Side-chain swaps in a minibinder against RNA 2',3'-cyclic phosphodiesterase

The target is a bacterial RNA 2',3'-cyclic phosphodiesterase.

Target sequence: MPATQRPSPERTHAGGFAEMTEPTEKTHRLFVACELPEDVRHTVGGLVESLREQSDGAVRWVNPSNLHVTLKFLGEVPERQIPAVKMALQEAVVRHSAFFLELANIGTFGGREGLRVMWAAVAGDVLRLEALARDVNRALSVVGFERETRPFRPHLTLGRVRNEVGTRQRAELEVAVGKIEIPECEWRTTEISLVRSRLHPDGARHDTVATFPLRAPPPQG

Starting binder sequence: MKKYTDKEIKEKLKPIQVFFAEIAYKMDQGEKPSKEDVQTLKDHLEELKDFIKNLEEKGQEDSQLYEQLVLAKKFVEKMIEEIEKEQ

Folding the sequences together gives this model.
């Protein structure tokens, strides 16, 4: 198969710029995240199902198996850079111990056209989570990923409103989201993951490229 | 005393980052780094040490890029140790 520089002009943003770089170089869409334990996925899955019943197909809900707290988006990463990314992440976790997080309020994010994203806030040991995210950012900068300058705002993305949904329905969804009762849910974060995301018509499909365990809770500092 | 700009520091880091990624990839594929590869890593390590010392002498220890250089030095040191342990 010829490795054409641009398979389609309309995909240059997502497919990279093969015509301006090495056109046959394989890239992966990667991010760094804390994934959720199975029981937490089940609990949040119940919340998502409750919201689905009120959305009448307007929302592309996250598959519970894909629920995560993002620490850093990497974007399109050449396959040859993945080993360096893994080495950086191993260094980033070396001083971090497992810590607790908990589910907090549901929020919404929107723009000019109204509600676009529904998310659950994360609370608990947020200072430790922030420190971990900061060290992930710092270590990855050594291997060429620019530091994030915006404040870290940990959350779980629950779903995204479909493009064809009108402004009125978006407003109705926002009201419904505001009424949802949040289940009590706490969990221990014990590792971070390097995750690959692939776009699919029915939603993103994730696979874990590697995991990096945190230390057991310290007997000492 | 002249202080380095962020641009100057990033330019000096870039070839080191590229080479580090190339060697990490070679190792991941099961290829043994050559003696020339190891020597280049050692040369980069000395460059990093010199640059770090120069920044310290110019009072730039508080910069995010200083932290980046210190961590880069640690990454390169660890990589050399891993290669030589397996030889």
């Amino acid at each position: 198969m010829p490795a054409t520089q641009r398979p389609s002009p309309e995909r240059t943003h997502a497919g990279g710029f093969a015509e301006m770089t090495e056109p046959t170089e394989k890239t992966h869409r990667l991010f760094v995240a804390c994934e959720l334990p199975e029981d937490v996925r089940h609990t949040v899955g119940g919340l998502v199902e409750s919201l689905r019943e009120q959305s009448d197909g307007a929302v592309r809900w996250v598959n519970p198996s894909n629920l995560h707290v993002t620490l850093k988006f990497l974007g399109e990463v050449p396959e040859r850079q993945i080993p360096a990314v893994k080495m950086a992440l191993q260094e980033a976790v070396v001083r971090h111990s497992a810590f607790f997080l908990e589910l907090a309020n549901i929020g919404t994010f929107g723009g000019r056209e109204g509600l676009r994203v529904m998310w659950a806030a994360v609370a608990g040991d947020v200072l430790r989570l922030e420190a971990l995210a900061r060290d992930v950012n710092r270590a990855l900068s050594v291997v060429g990923f620019e530091r994030e300058t915006r404040p870290f705002r940990p959350h779980l993305t629950l779903g995204r409103v479909r493009n064809e949904v009108g402004t009125r329905q978006r407003a109705e969804l926002e009201v419904a989201v505001g009424k949802i009762e949040i289940p009590e849910c706490e969990w221990r974060t014990t590792e971070i993951s390097l995750v690959r995301s692939r776009l699919h018509p029915d939603g993103a499909r994730h696979d874990t490229v590697a995991t990096f365990p945190l230390r057991a809770p310290p007997p000492q500092g | 005393m002249k202080k380095y700009t962020d641009k100057e520091i990033k330019e000096k880091l870039k070839p080191i980052q590229v080479f580090f990624a190339e060697i990490a990839y070679k190792m991941d594929q099961g290829e043994k780094p050559s003696k020339e590869d190891v020597q280049t890593l050692k040369d980069h390590l000395e460059e990093l040490k010199d640059f770090i010392k120069n920044l310290e002498e110019k009072g730039q220890e508080d910069s995010q890029l200083y932290e980046q250089l210190v961590l880069a030095k640690k990454f390169v040191e660890k990589m050399i140790e891993e290669i030589e342990k397996e030889q």

All structures and outcomes here are computed predictions, with nothing measured in a laboratory.

Trial 1 changes binder tyrosine 25 to methionine and valine 76 to isoleucine. Tyr25, on helix 1, lies against target Arg80 and Pro83, while Val76, on helix 3, has no consistent partner on the target. The prediction is that the pair may render the binder far less potent at binding than the starting design, which remains the incumbent. The variant cannot be placed reliably on the target. Loss of the tyrosine ring is a plausible cause, but neither swap is tested alone.

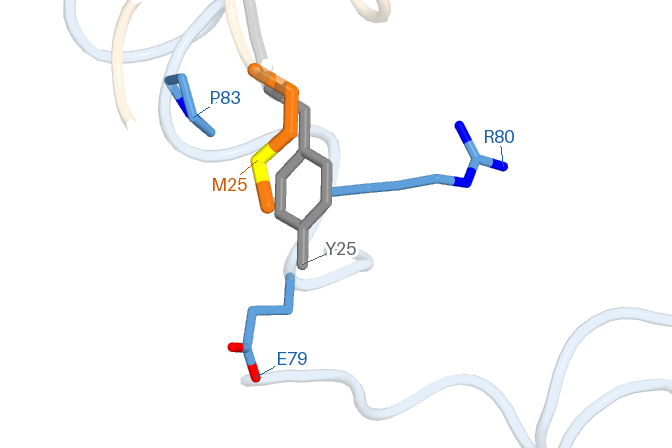
Binder tyrosine 25 to methionine near target Glu79, Arg80 and Pro83, with the old side chain gray, the new one orange and target residues blue. Each close-up shows one of several predicted models, with close polar atoms joined by dashes; only those that persist from model to model count as bonds in the text.

Trial 2 changes binder leucine 13 to phenylalanine, at a helix 1 position with no steady contact. On this prediction, the swap would make binding stronger, and it is carried forward. Phe13 only grazes target Val142, while binder Val18 gains contact with target Phe17. So light a touch does not explain the gain, which may be indirect.

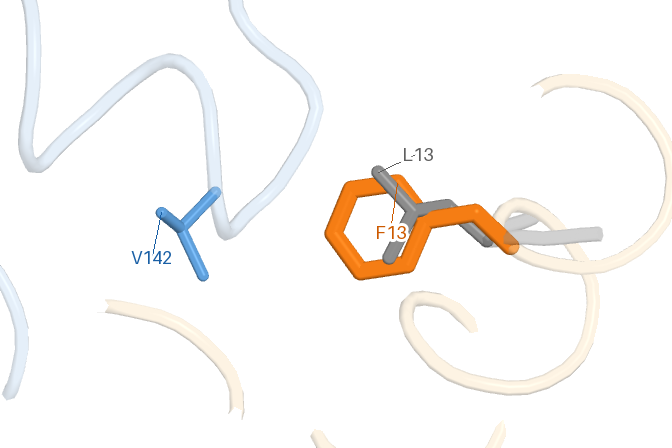
Binder leucine 13 to phenylalanine near target Val142.

Trial 3 changes binder phenylalanine 20 to tyrosine and glutamate 67 to aspartate. Phe20, on helix 1, touches target Ala84, Met87 and Val143; Glu67, on helix 3, forms salt bridges with target Arg138 and Arg147. If both swaps are applied, binding is expected to go up, and this design becomes the incumbent. The shorter Asp67 preserves the bridges, Tyr20 retains only target Val143, and binder Phe75 loses contact with that valine. A shorter acid may pair with the arginines at less cost in flexibility, but neither swap can be credited separately.

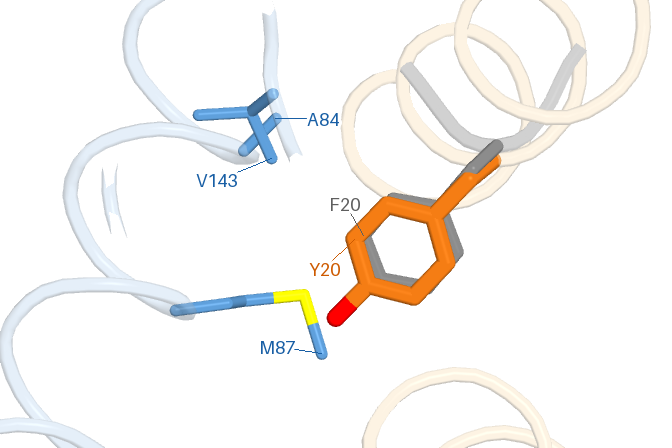
Binder phenylalanine 20 to tyrosine near target Ala84, Met87 and Val143.

Trial 4 changes binder glutamine 17 to tyrosine. The glutamine, on helix 1, touches target Phe17 and hydrogen-bonds to the backbone of target Ser141 and Val142. Predicted affinity is roughly maintained, and the incumbent stays. Tyr17 rests on target Val143 and Gly144, while the binder loses contact with target Phe17 and Met20. New packing, also from binder Phe13, Tyr20 and Phe75, may offset the lost hydrogen bonds.

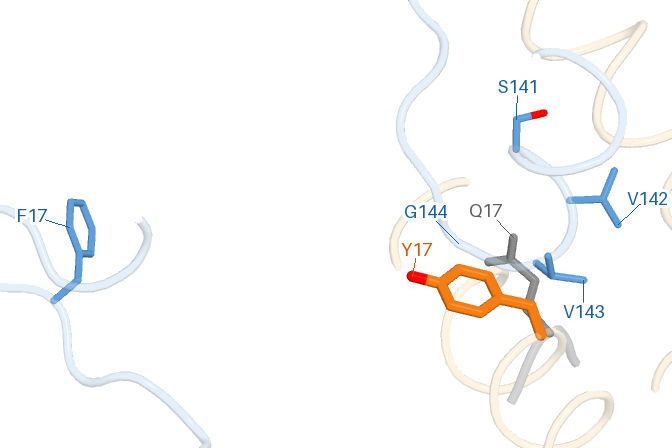
Binder glutamine 17 to tyrosine near target Phe17 and Ser141 through Gly144.

Trial 5 changes binder phenylalanine 13 to tryptophan and valine 18 to methionine. Phe13 brushes target Val142, and Val18 touches target Phe17. As far as modelled binding goes, the pair is about neutral and is not kept. Trp13 sits more fully against Val142, but Met18 finds no lasting partner, and contacts with target Phe17 and Met20 disappear. The swaps may cancel, or each may matter little.

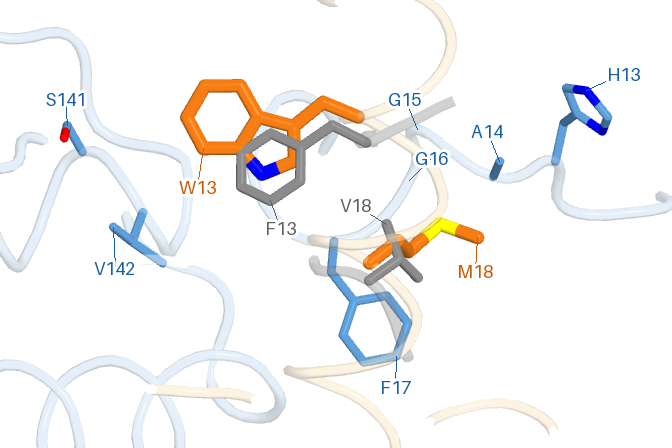
Binder valine 18 to methionine and phenylalanine 13 to tryptophan near target His13 through Phe17, Ser141 and Val142.

Trial 6 changes binder alanine 24 to tyrosine and phenylalanine 75 to methionine. Ala24, on helix 1, meets target Pro83 and Ala84; Phe75, on helix 3, spans target Ala88, Glu91, Ala139 and Val142. As modelled, these swaps may leave the binder far less potent at binding than the incumbent. Tyr24 contacts target Pro83 and Met87, binder Met79 loses Met87, and Met75 keeps only Ala88 and Val142. Crowding at position 24 and loss of the broad ring at 75 could both contribute.

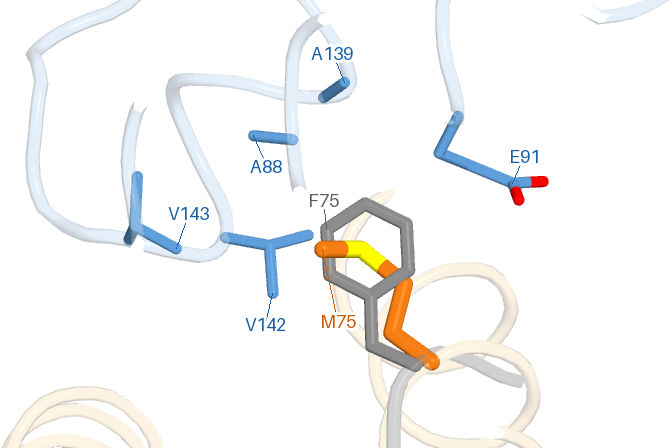
Binder phenylalanine 75 to methionine near target Ala88, Glu91, Ala139, Val142 and Val143.

Trial 7 changes binder lysine 14, which lies against target Phe17 from helix 1, to valine. On this prediction, the swap would weaken binding, and it is dropped. Val14 makes no steady contact, binder Tyr20 moves from target Val143 to Val142, and binder Leu71 loses target Ala139. Valine has less reach than lysine and suits a helix less well, and either property may unsettle nearby packing.

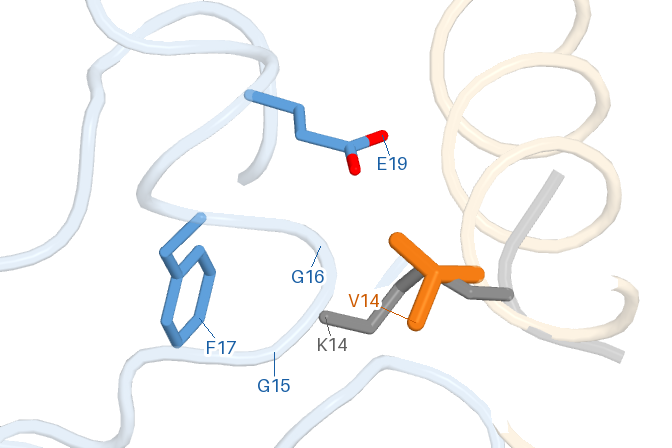
Binder lysine 14 to valine near target Gly15, Gly16, Phe17 and Glu19.

Trial 8 changes binder glutamine 17 to valine, replacing the amide that bonds to the backbone of target Ser141 and Val142. With this swap applied, binding is predicted to go down, so the incumbent stands. Val17 touches target Phe17 and Val143, but its side chain cannot hydrogen-bond. It probably offers too little surface to compensate as tyrosine appears to.

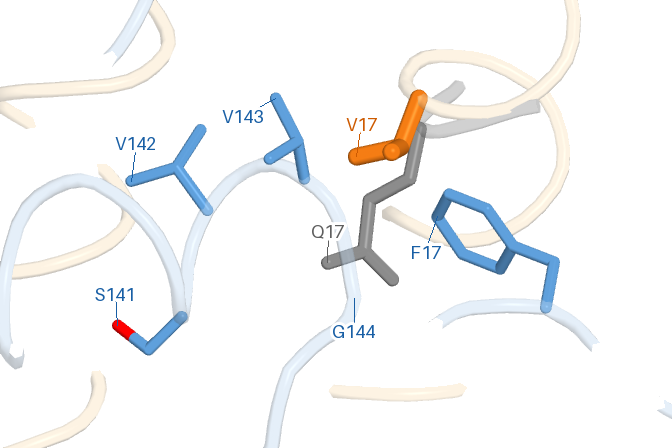
Binder glutamine 17 to valine near target Phe17 and Ser141 through Gly144.

Trial 9 changes binder alanine 24 to aspartate and glutamine 64 to glutamate. Ala24 sits against target Pro83 and Ala84, and Gln64, on helix 3, against target Arg147. Computed affinity worsens sharply, and both swaps are discarded. No dependable binding arrangement emerges. Burying a charge against nonpolar proline and alanine would be costly, although a contribution from Glu64 cannot be excluded.

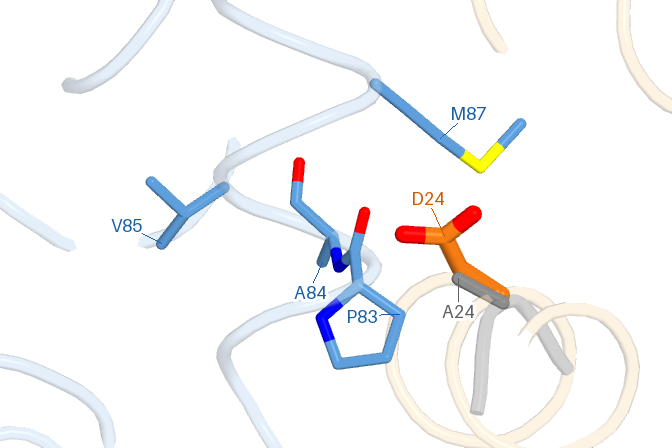
Binder alanine 24 to aspartate, overlaid on the earlier design's pose, near target Pro83, Ala84, Val85 and Met87.

Trial 10 changes binder phenylalanine 13, which skims target Val142, to tyrosine. For predicted binding, the swap is essentially neutral, and Phe13 stays. Tyr13 hydrogen-bonds to the Val142 backbone, while binder Gln17 loses its bond to target Ser141 and its contact with target Phe17. The added hydroxyl appears to trade one polar interaction for another.

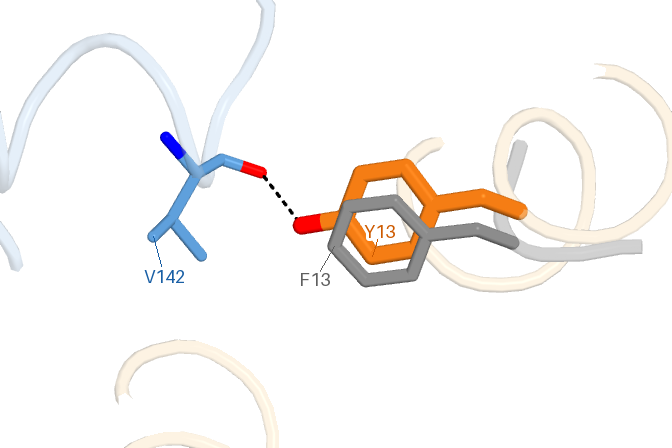
Binder phenylalanine 13 to tyrosine near target Val142.

Trial 11 changes binder glutamine 17 to tryptophan, at the position touching target Phe17 and the Ser141 and Val142 backbone. The calculation suggests this may render the binder much less potent at binding than the incumbent. Its placement is too uncertain to assign contacts. Since tyrosine is tolerated here, the larger fused rings may exceed the available space.

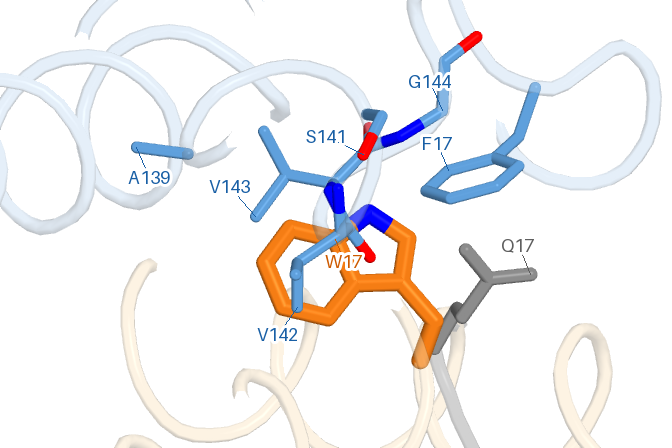
Binder glutamine 17 to tryptophan, overlaid on the earlier design's pose, near target Phe17, Ala139 and Ser141 through Gly144.

Trial 12 changes binder alanine 21 to leucine and aspartate 67 to glutamate. Ala21, on helix 1, touches target Met20, and Asp67 pairs with target Arg138 and Arg147. On this prediction, the swaps would make binding much weaker, and neither is kept. The binder shifts, Leu21 meets target Val143, and binder Lys14 loses target Phe17. Because Glu67 retains the salt bridges, leucine's bulk is the likelier cause, though it is not isolated.

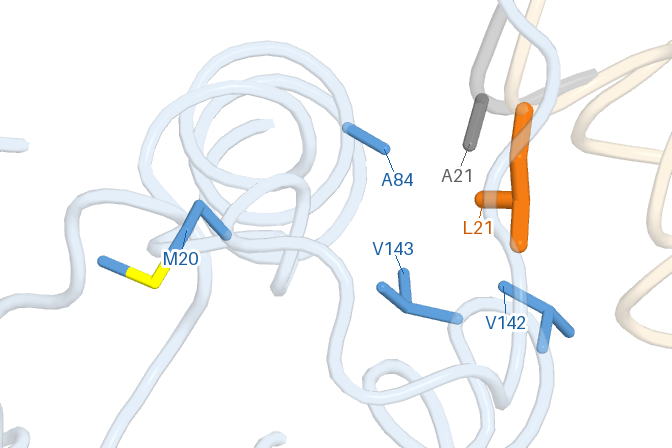
Binder alanine 21 to leucine near target Met20, Ala84, Val142 and Val143.

Trial 13 changes binder alanine 72, a helix 3 contact for target Val142, to methionine. If this swap is made, binding is expected to fall, so Ala72 stays. Met72 still touches only Val142. Elsewhere, binder Gln68 gains a hydrogen bond to target Ser141, while binder Lys14 and Ala21 lose target Phe17 and Met20, respectively. The longer chain may force its neighbors to readjust where a methyl group already suffices.

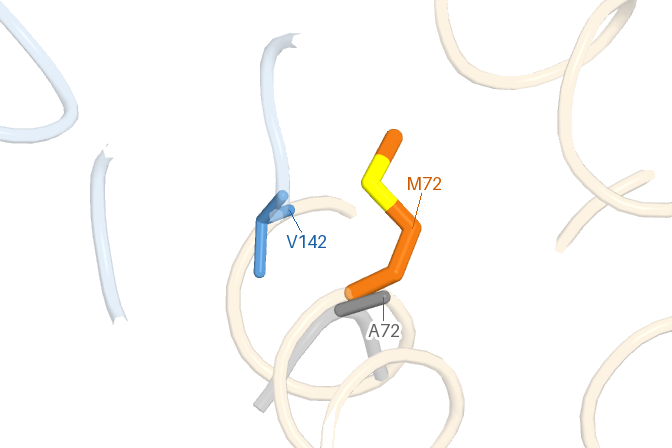
Binder alanine 72 to methionine near target Val142.

Trial 14 changes binder leucine 71 to valine. From helix 3, Leu71 covers target Arg138, Ala139 and Val142. Predicted affinity worsens, and the incumbent is unchanged. Val71 reaches only Arg138, and binder Gln17 loses its hydrogen bond to the Val142 backbone. Leucine's extra length probably fills this nonpolar patch in a way valine cannot.

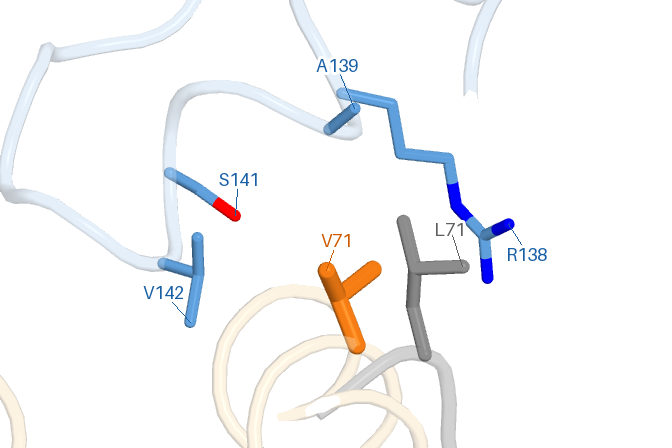
Binder leucine 71 to valine near target Arg138, Ala139, Ser141 and Val142.

Trial 15 changes binder alanine 24, which abuts target Pro83 and Ala84, to leucine. As far as computed binding goes, the swap is detrimental and is set aside. Leu24 keeps those partners and adds target Met87, but binder Met79 loses Met87 and binder Phe75 loses target Ala139. As with tyrosine, a larger residue here seems to displace existing packing.

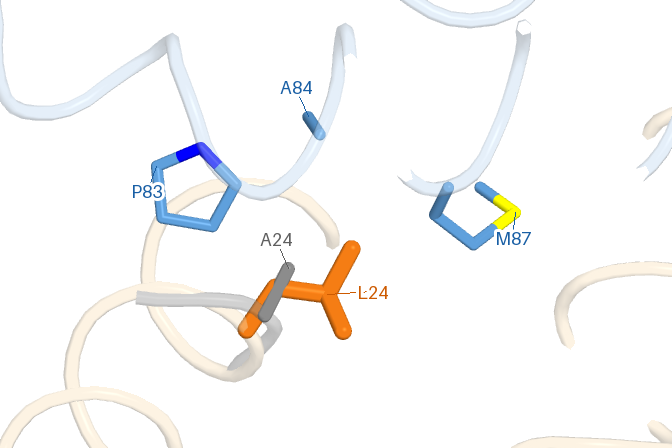
Binder alanine 24 to leucine near target Pro83, Ala84 and Met87.

Trial 16 changes binder valine 18, which rests on target Phe17 from helix 1, to aspartate. By prediction, this may render the binder far more potent at binding, and the variant becomes the incumbent. Asp18 has no persistent target contact; binder Tyr20 regains target Ala84, and binder Ala21 loses target Met20. These changes do not explain so large a gain. Methionine at 18 also loses Phe17, without benefit in its paired trial, so aspartate's charge or size may be what matters.

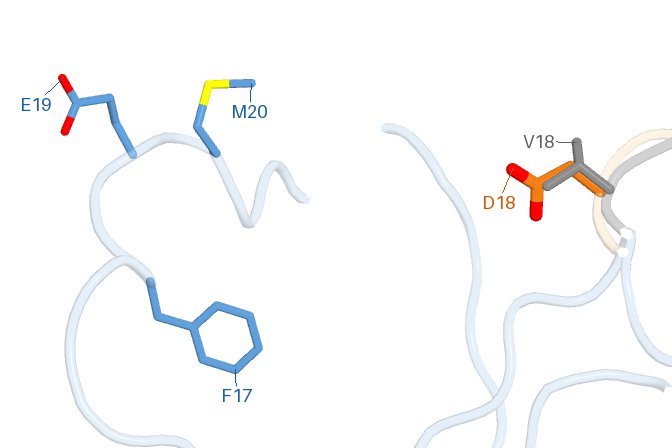
Binder valine 18 to aspartate near target Phe17, Glu19 and Met20.

Trial 17 changes binder tyrosine 25 to phenylalanine and glutamine 68 to arginine. Tyr25 lies on target Arg80 and Pro83, and Gln68, on helix 3, hydrogen-bonds to the backbone of target Ser141. On this prediction, the pair would make binding weaker, and it is not kept. Phe25 retains its partners, while Arg68 leans on target Ser141 and Val142 without the hydrogen bond. Binder Ala72 loses Val142, and binder Lys74 replaces Lys78 in packing against target Glu91. The lost bond or added positive charge near the target's arginines may be responsible, though the missing hydroxyl could also matter.

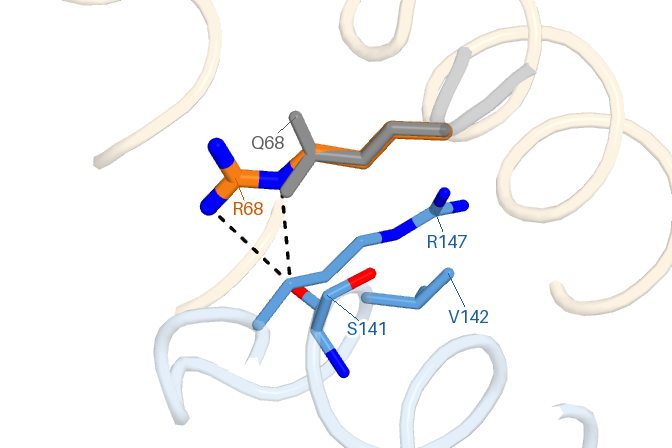
Binder glutamine 68 to arginine near target Ser141, Val142 and Arg147.

The best design is that of trial 16, predicted to bind far better than the start, with a confidently modelled interface. It carries leucine 13 to phenylalanine, valine 18 to aspartate, phenylalanine 20 to tyrosine and glutamate 67 to aspartate.

Final binder sequence: MKKYTDKEIKEKFKPIQDFYAEIAYKMDQGEKPSKEDVQTLKDHLEELKDFIKNLEEKGQEDSQLYDQLVLAKKFVEKMIEEIEKEQ

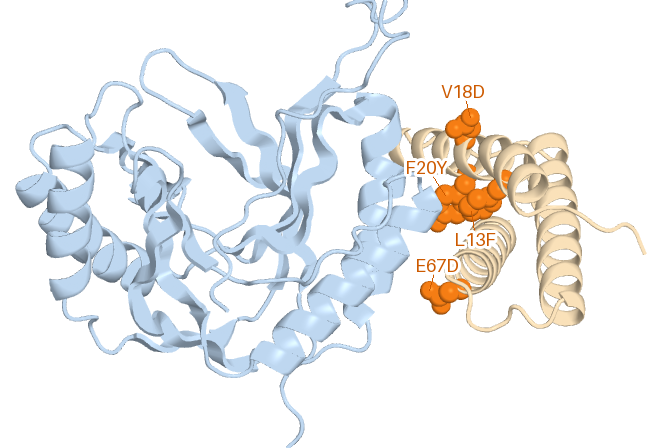
The final complex, with the target pale blue, the binder pale orange and side chains that differ from the start as orange spheres.

The predictions favor a binder whose helices 1 and 3 fit closely over the target's nonpolar surface. Binder Leu71, a small Ala72 and aromatic Phe75 gather around target Val142, while binder Tyr20 spans target Ala84 and Val143. Binder Ala24, Tyr25 and Asp28 surround target Pro83, and binder Met79 covers target Met87. Polar contacts complete the site: binder Gln17 and Gln68 bond to the target backbone around Ser141, an acid at binder position 67 pairs with target Arg138 and Arg147, and binder Lys78 pairs with target Glu91. At the binder's margin, an aromatic residue at 13 and aspartate at 18 are favored, for reasons the contacts leave unclear.

On the binder, the predictions argue against enlarging Ala24 or Ala72, shortening Leu71, placing valine at 14, or placing valine or tryptophan at 17. Paired swaps suggest, less certainly, avoiding bulk at 21, charge at 24, arginine at 68, and loss of the aromatic rings at 25 and 75.